# Editing a nanobody against corrinoid adenosyltransferase MMAB

Target, MMAB: MKIYTKTGDKGTSALFSGERRPKNDEVFEALGTTDELTSHLGLAREYCDEQNNGLSEKLEKIQCLLQDIGSNIATPRGHSNDARKARTTFDEDGGLVAELEKWIDDMDETLPPLKNFILPSGGRAASSLHIARSVCRRAERRVHPLIDKDDADSTTGKYLNRLSDFLFNAARYAAQKEGKEEVIYKKQKAGSNQ

Starting nanobody, numbered sequentially along the chain: EVQLVESGGGLVQTGGSLRLSCTASGSLSDFLFMGWYRQVPGTQYELVAGISSSRRTYYEDSVKGRFTISRDNAKNTLYLQMNSLKPEDTGMYYCAGLSGGGGMESWGQGTQVTVSS

The two are predicted to dock like this:
């Protein structure tokens, strides 16, 4: 069998419910962006492992949770039976979001104050975490239409929102642990380079 | 896309006080870090006072003991209480916030503080 199927060539794909939708449907956009996000986190973990900066285990757990978010998204609540919905409920008690919030604050306690706004920078681990952070923002935007229709759990959006905060602090944390300098933002004016 | 609006600046005599306010269009708890920055003509922005998500505060050495940063989450407002003002405190004061969502800073429009002798 080929790596891809010809059914996708008609511009449709199947959901976990068995329902077929156009490839550009909101569900498939959210799944595609979530897949892109976890792929970037996989790369970021490689750099974190190389530098031994202590982030790899948290990133791995996040990748697992992104698979769970994908399962929720792929199980539209309005078009799935109760058993399938129950098996794919995400963060029902809010404990996973709370864990992110704790991790954010723990890193904040060790980070220096932001005397200047920074550009995405600080070595390869930090830079890849900043890429993942920006993709995480897009993933959140892609999930919101599904949440607005009550087809995805609102906790998926809340987790992705808080995850972008985590990834920002993680990037700063990685740069600090690796002794890398971050590039300072400087406001530009017309002709300032002349 | 949280909007920030500064207010409370003005002209004050040396030794006077001002209270700056920064009202956000969204929740302050969404910011990883918030701060008051100032710019005097011909200089870079400098952080005057800041408060992080874990509530750690920072003060620039020249204002420590005179300025107090605080936040009221119910009103979505960040405050800078400025006491014992000196002419050197003169400048445009900006409220800025940082969220992880874009890695970008939100800036207010600024409020002028002028301290006369």
């Amino acid at each position: 069998m080929k790596i891809y199927t010809k059914t996708g060539d008609k511009g449709t794909s199947a959901l976990f419910s068995g329902e077929r939708r156009p490839k550009n449907d909101e569900v498939f956009e959210a799944l595609g962006t979530t897949d892109e996000l976890t792929s970037h986190l996989g790369l970021a973990r490689e750099y974190c492992d190389e530098q031994n900066n202590g982030l790899s285990e948290k990133l791995e757990k996040i990748q697992c949770l992104l698979q769970d978010i994908g399962s929720n998204i792929a199980t539209p609540r309005g078009h799935s039976n109760d058993a399938r919905k129950a098996r794919t409920t995400f963060d029902e008690d809010g404990g996973l979001v709370a864990e992110l919030e704790k991790w954010i604050d723990d890193m904040d306690e060790t980070l220096p104050p932001l005397k200047n706004f920074i550009l995405p920078s600080g070595g390869r681990a930090a830079s890849s975490l900043h890429i993942a952070r920006s993709v995480c923002r897009r993933a959140e935007r892609r999930v919101h239409p599904l949440i607005d229709k009550d087809d995805a759990d609102s906790t998926t959006g809340k987790y992705l929102n808080r995850l972008s905060d985590f990834l920002f602090n993680a990037a700063r944390y990685a740069a600090q642990k690796e002794g890398k300098e971050e590039v300072i933002y400087k406001k530009q004016k017309a002709g300032s380079n002349q | 896309e949280v909007q920030l609006v500064e207010s409370g600046g003005g002209l004050v005599q040396t030794g006077g006080s001002l209270r700056l306010s920064c009202t956000a269009s969204g929740s302050l708890s969404d910011f990883l870090f918030m701060g008051w920055y100032r710019q005097v003509p011909g200089t870079q922005y400098e952080l005057v006072a800041g408060i992080s998500s874990s509530r750690r505060t920072y003060y620039e050495d020249s204002v420590k003991g005179r300025f107090t940063i605080s936040r009221d989450n119910a009103k979505n407002t960040l405050y800078l209480q400025m006491n014992s003002l000196k002419p050197e405190d003169t400048g445009m004061y900006y409220c800025a916030g940082l969220s992880g969502g874009g890695g970008m800073e939100s800036w207010g429009q600024g409020t002028q503080v002028t301290v006369s002798s």

The site on MMAB combines helices and loops. The helices supply the acidic D105, D108 and D165, the basic R133 and R137, and the aromatic F168. A neighbouring loop carries P113, L114, K115 and F117. No binder here has been made or tested, so all structures and binding effects are predictions.

Each mutant is compared with the baseline, the best design so far. Edited positions always belong to the binder.

## 1. S99R

S99, in CDR3, only grazes target D165. If S99R is made, the binder is predicted to bind about equally well, so the baseline stays. The arginine lies near target R137, a like charge, and finds no favourable partner.

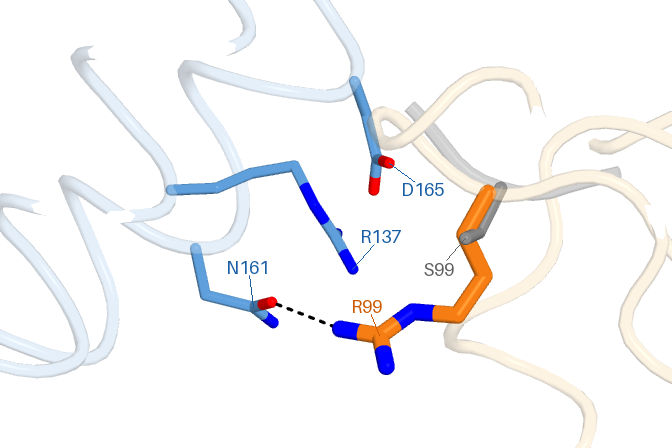
S99R with target R137, N161 and D165, showing the old side chain in gray, the new one in orange and target residues in blue. These views use one predicted model apiece and draw its polar contacts as dashes; the text follows the consensus of the predictions, so the two can differ.

## 2. G100L

G100, in CDR3, hydrogen-bonds to target D165 through its backbone. Built from the baseline, the G100L variant is predicted to be much the weaker binder. It has no reliable pose. Glycine probably lets the backbone approach the helix more closely than a leucine allows.

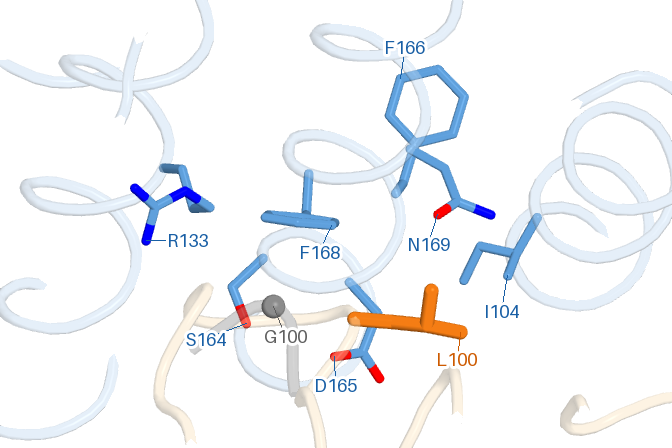
G100L laid onto the baseline pose, with target R133, S164, D165 and F168.

## 3. S54D

S54, in CDR2, rests against target D105 and D108 and hydrogen-bonds to D108. With S54D under evaluation, the model gives a far looser binder, which it cannot place with confidence. Aspartate likely fails because it replaces a hydrogen-bond donor with a negative charge in an acidic patch.

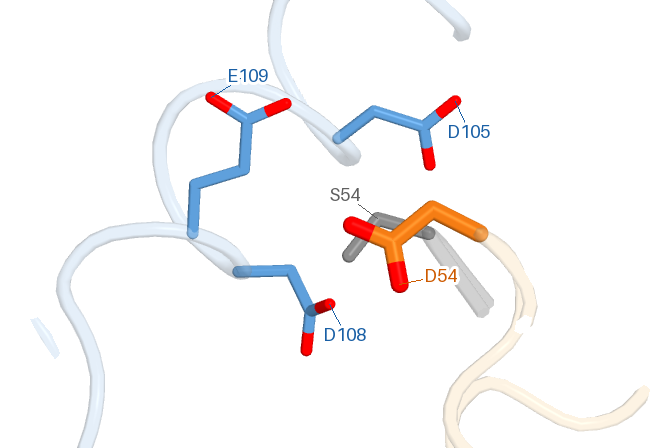
S54D laid onto the baseline pose, with target D105, D108 and E109.

## 4. F33P/Y58Q/G100A

F33 in CDR1 touches target L114, Y58 in CDR2 lies against P113 and K115, and the G100 backbone bonds to D165. Once F33P/Y58Q/G100A is in the sequence, predicted affinity is much lower. No dependable pose emerges. Losing the aromatic rings or crowding position 100 could be responsible.

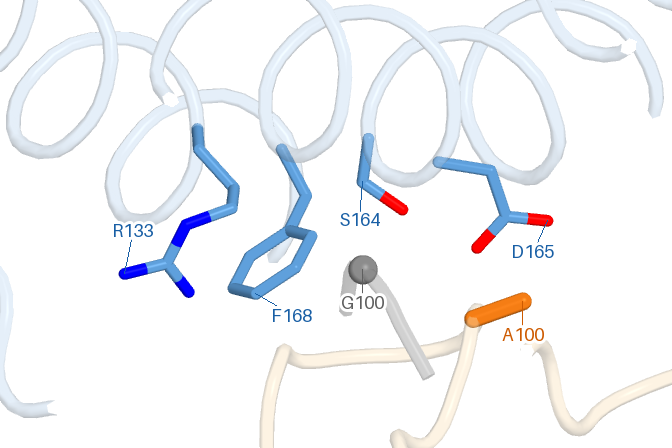
G100A laid onto the baseline pose, with target R133, S164, D165 and F168.

## 5. L32Y

L32, in CDR1, sits against target D165 and F168. If L32Y is made, the binder is expected to bind worse. The pose is uncertain, but the longer, more polar tyrosine may fit this spot less well than leucine.

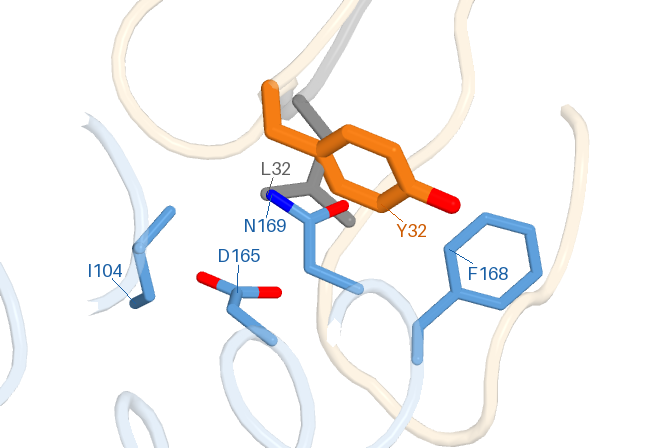
L32Y laid onto the baseline pose, with target I104, D165, F168 and N169.

## 6. S53G/G100D/G102Q

S53 in CDR2 hydrogen-bonds to target D105. In CDR3, G100 bonds to D165 and G102 brushes R133. The S53G/G100D/G102Q variant is modelled as far weaker than the baseline, and its placement is unreliable. An aspartate beside target D165 could be repelled, though the other edits may contribute.

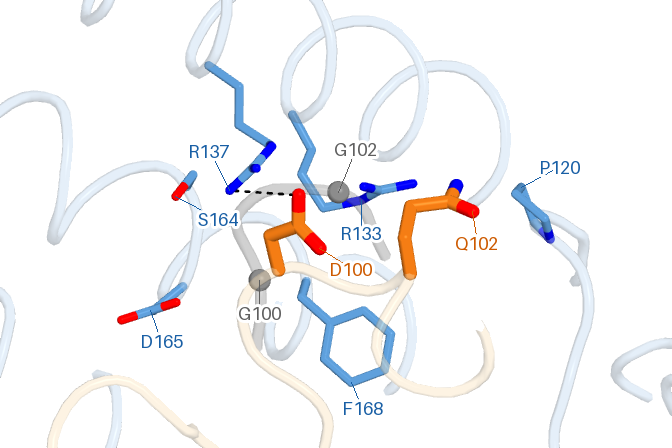
G100D and G102Q with target R133, R137, D165 and F168.

## 7. A96Y/G100K/G102D

At the base of CDR3, A96 touches target F117, while G100 bonds to D165 and G102 grazes R133. The mutant combining A96Y/G100K/G102D is predicted to be a much looser binder, with no trustworthy pose. The new charges look complementary to D165 and R133, but there may be no room for them. Every G100 replacement so far comes with a large loss, although only leucine has been tried alone.

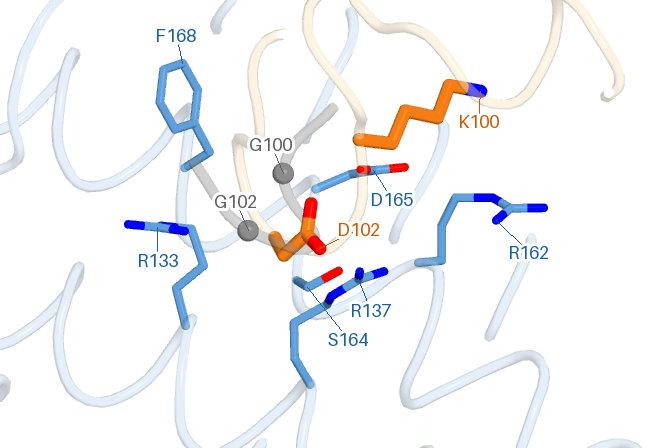
G100K and G102D laid onto the baseline pose, with target R133, R137 and D165.

## 8. E105P

Binder E105, late in CDR3, lies against target F117. Once E105P is in place, predicted affinity is higher, and this mutant becomes the baseline. Proline keeps the F117 contact. Its nonpolar ring probably suits an aromatic neighbour better than a charged glutamate does, and it may also stiffen the loop.

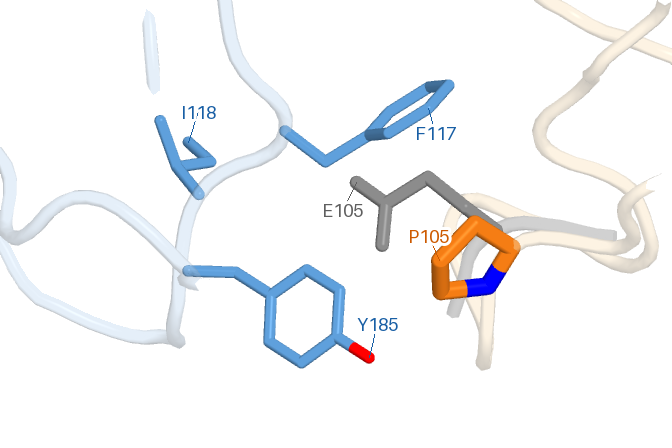
E105P with target F117, I118 and Y185.

## 9. D30R/F33W/S99R

F33 touches target L114, while D30 in CDR1 and S99 have no consistent partner in this baseline. If D30R/F33W/S99R is made, the binder is predicted to bind better. All three edits carry forward alongside E105P.

W33 spreads across target P113, L114 and F117. R30 just reaches N161, R99 has no lasting contact, and a G100 backbone bond to R137 disappears. The broader hydrophobic face of tryptophan is a plausible source of the gain, but no mutant isolates it.

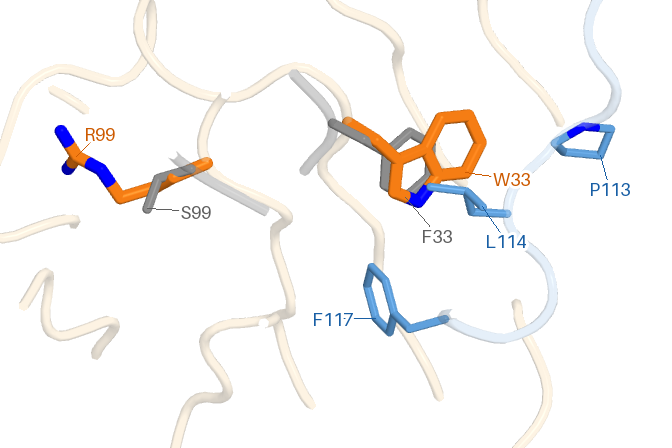
F33W and S99R with target P113, L114 and F117.

## 10. L32Y/S52G/G103N

L32 contacts target D165 and F168, and S52 in CDR2 hydrogen-bonds to D108. G103 in CDR3 skims I118, R133 and F168. Built from the new baseline, the L32Y/S52G/G103N variant is the weaker binder in the prediction.

Y32 hydrogen-bonds to target D108, N169 and R172, and N103 touches P120 and R133. G52 loses the serine's bond, and binder R56 leaves target E109. The added contacts evidently do not compensate, consistent with the earlier loss from L32Y alone.

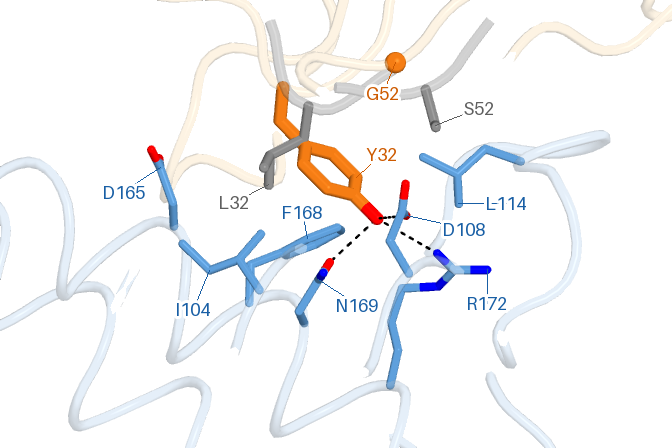
L32Y and S52G with target D108, F168, N169 and R172.

## 11. G101A

The backbone of binder G101, in CDR3, hydrogen-bonds to target R133 and D165. Evaluating G101A gives a binder predicted to be about as tight as the baseline, which is kept. Alanine rests on R137, and the G100 backbone takes over the bonds to R133 and D165. Binder M104 gains target Y185 while L98 loses F117. The loop seems able to shift around a methyl group.

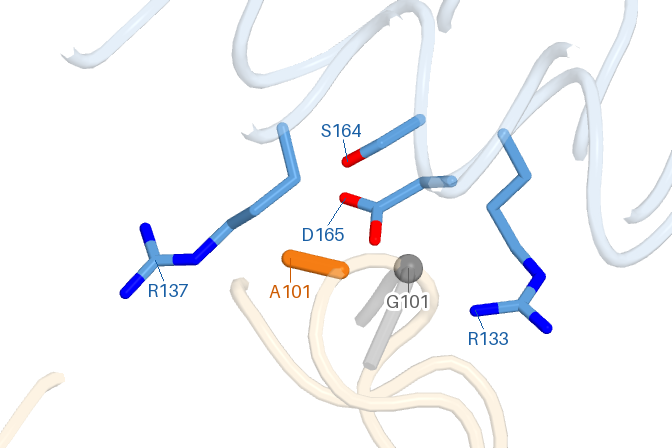
G101A with target R133, R137, S164 and D165.

## 12. Y58L/G103S/P105K

Y58 lies against target P113 and K115, G103 skims I118, R133 and F168, and P105 contacts F117 and Y185. Once Y58L/G103S/P105K is in the sequence, computed affinity is much lower.

L58 keeps the tyrosine's partners, but S103 and K105 hold no stable contacts. W33 also loses target F117, and framework Y37 loses its bond to the L114 backbone. Disrupted packing around F117 is a likely cause, though the edits cannot be separated.

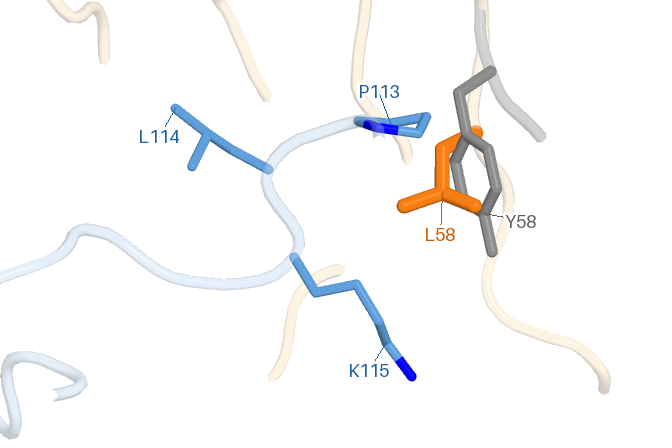
Y58L with target P113, L114 and K115.

## 13. W33V/S54Y/R56V

W33 covers target P113, L114 and F117, and S54 bonds to D108. R56, in CDR2, bonds to the backbone of D108 and L111 and touches E109. If W33V/S54Y/R56V is made, the binder is expected to bind far worse. No credible pose results. The valines give up hydrophobic surface and hydrogen-bond donors, while tyrosine may crowd the acidic helix.

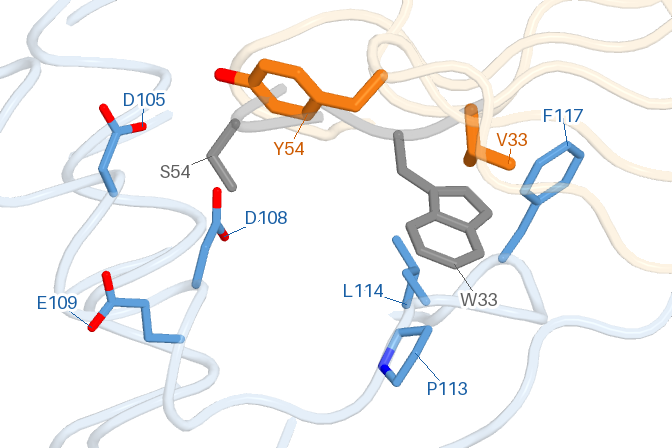
W33V and S54Y with target D105, D108, P113, L114 and F117.

## 14. S54T

S54 touches target D105 and hydrogen-bonds to D108. The S54T variant is predicted to be weaker than the baseline. Threonine keeps both interactions, and binder E1 gains a salt bridge to target R137, so the contacts do not explain the loss. The extra methyl may simply fit poorly.

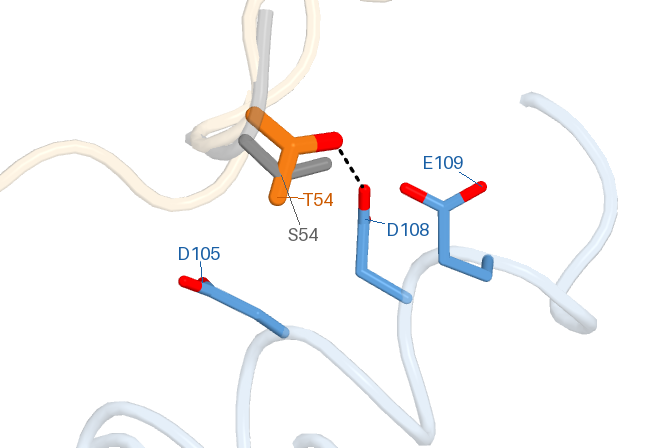
S54T with target D105, D108 and E109.

## 15. L98P

L98, in CDR3, nestles against target F117 and F168. With L98P under evaluation, the prediction is a looser binder. Proline retains both partners and adds L114, so no missing contact accounts for this. Its constrained backbone may distort the loop leading to the glycines.

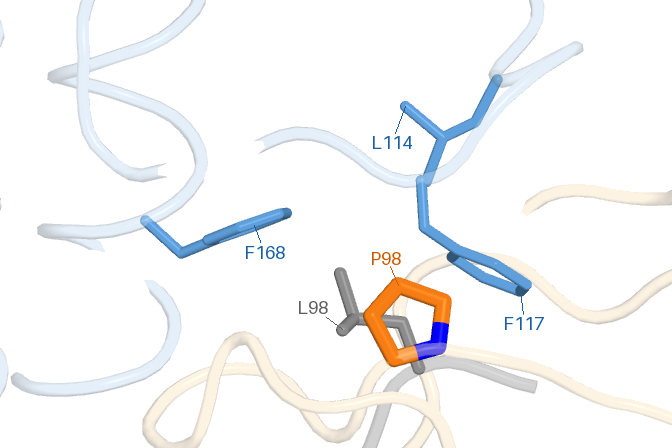
L98P with target L114, F117 and F168.

## 16. L98I

The same leucine, against target F117 and F168, now changes to its isomer. Once L98I is in place, predicted affinity is essentially unchanged, and the baseline keeps leucine. Isoleucine touches both rings, suggesting that either aliphatic shape serves here.

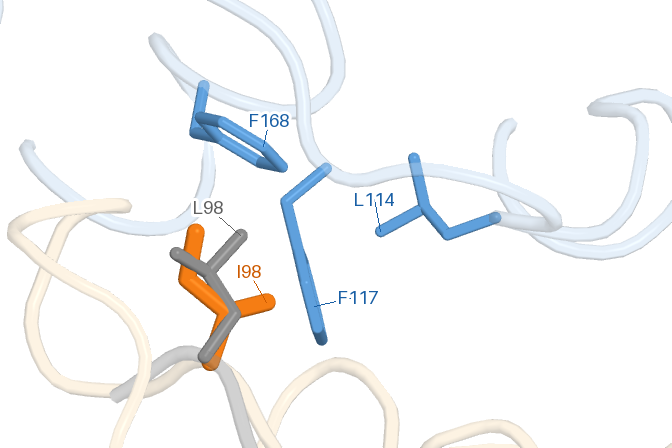
L98I with target L114, F117 and F168.

## 17. G97E

G97, in CDR3, has only a glancing contact with target F117. If G97E is made, the binder is expected to bind about equally well, so the edit is not kept. Glutamate finds no regular partner and probably points away from the interface. Binder R30 gains target E101 and R162, while R56 loses its L111 bond and L98 loses F117.

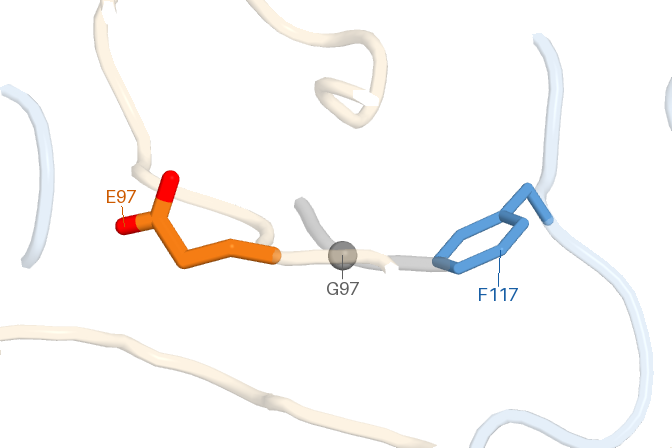
G97E with target F117.

## 18. G101L

Binder G101 bonds through its backbone to target R133 and D165. Built from the baseline, the G101L variant is modelled as much the weaker binder. The R133 bond survives, but the D165 bond goes. Since alanine is tolerated, leucine probably exceeds the space the loop can make.

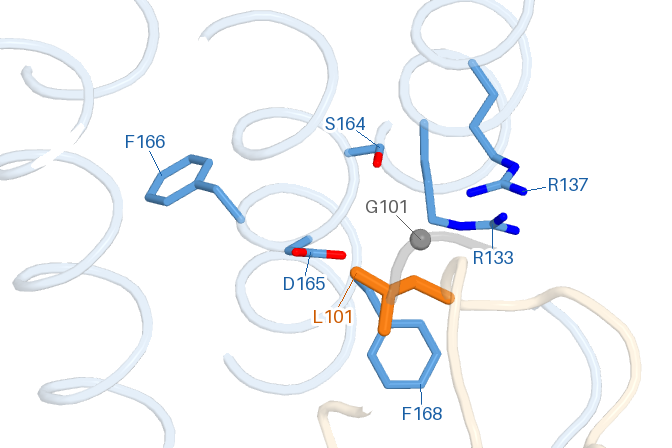
G101L with target R133, R137, D165 and F168.

## What this target wants

The best design is mutant 9, carrying D30R/F33W/S99R/E105P. It is predicted to bind far better than the start, with moderate confidence in the modelled interface.

Final sequence: EVQLVESGGGLVQTGGSLRLSCTASGSLSRFLWMGWYRQVPGTQYELVAGISSSRRTYYEDSVKGRFTISRDNAKNTLYLQMNSLKPEDTGMYYCAGLRGGGGMPSWGQGTQVTVSS

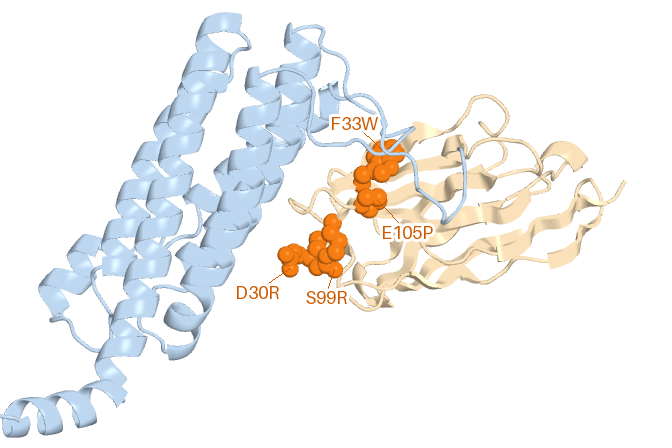
The final complex, with the target in pale blue, the binder in pale orange and side chains that differ from the start as orange spheres.

The predictions favour nonpolar packing around target F117, supplied by binder W33, Y37, A96, L98, P105 and W107. Proline outperforms glutamate at 105, and leucine or isoleucine suits 98. Tryptophan at 33 is supported only as part of a combined change. Nearby, binder L47 and Y58 meet target K115, and L32 meets F168.

At target D108, the models favour CDR2 hydrogen-bond donors: S52, S54 and R56. Position 54 prefers serine even to threonine. Against target R133 and D165, they favour a close backbone approach, with glycine at 100 and glycine or alanine at 101.

The changes predicted to hurt, and so to avoid, are bulk at 100 or 101, an acid at 54, tyrosine at 32 and proline at 98. Positions 97 and 99 tolerate the charged residues tried, without a predicted gain of their own.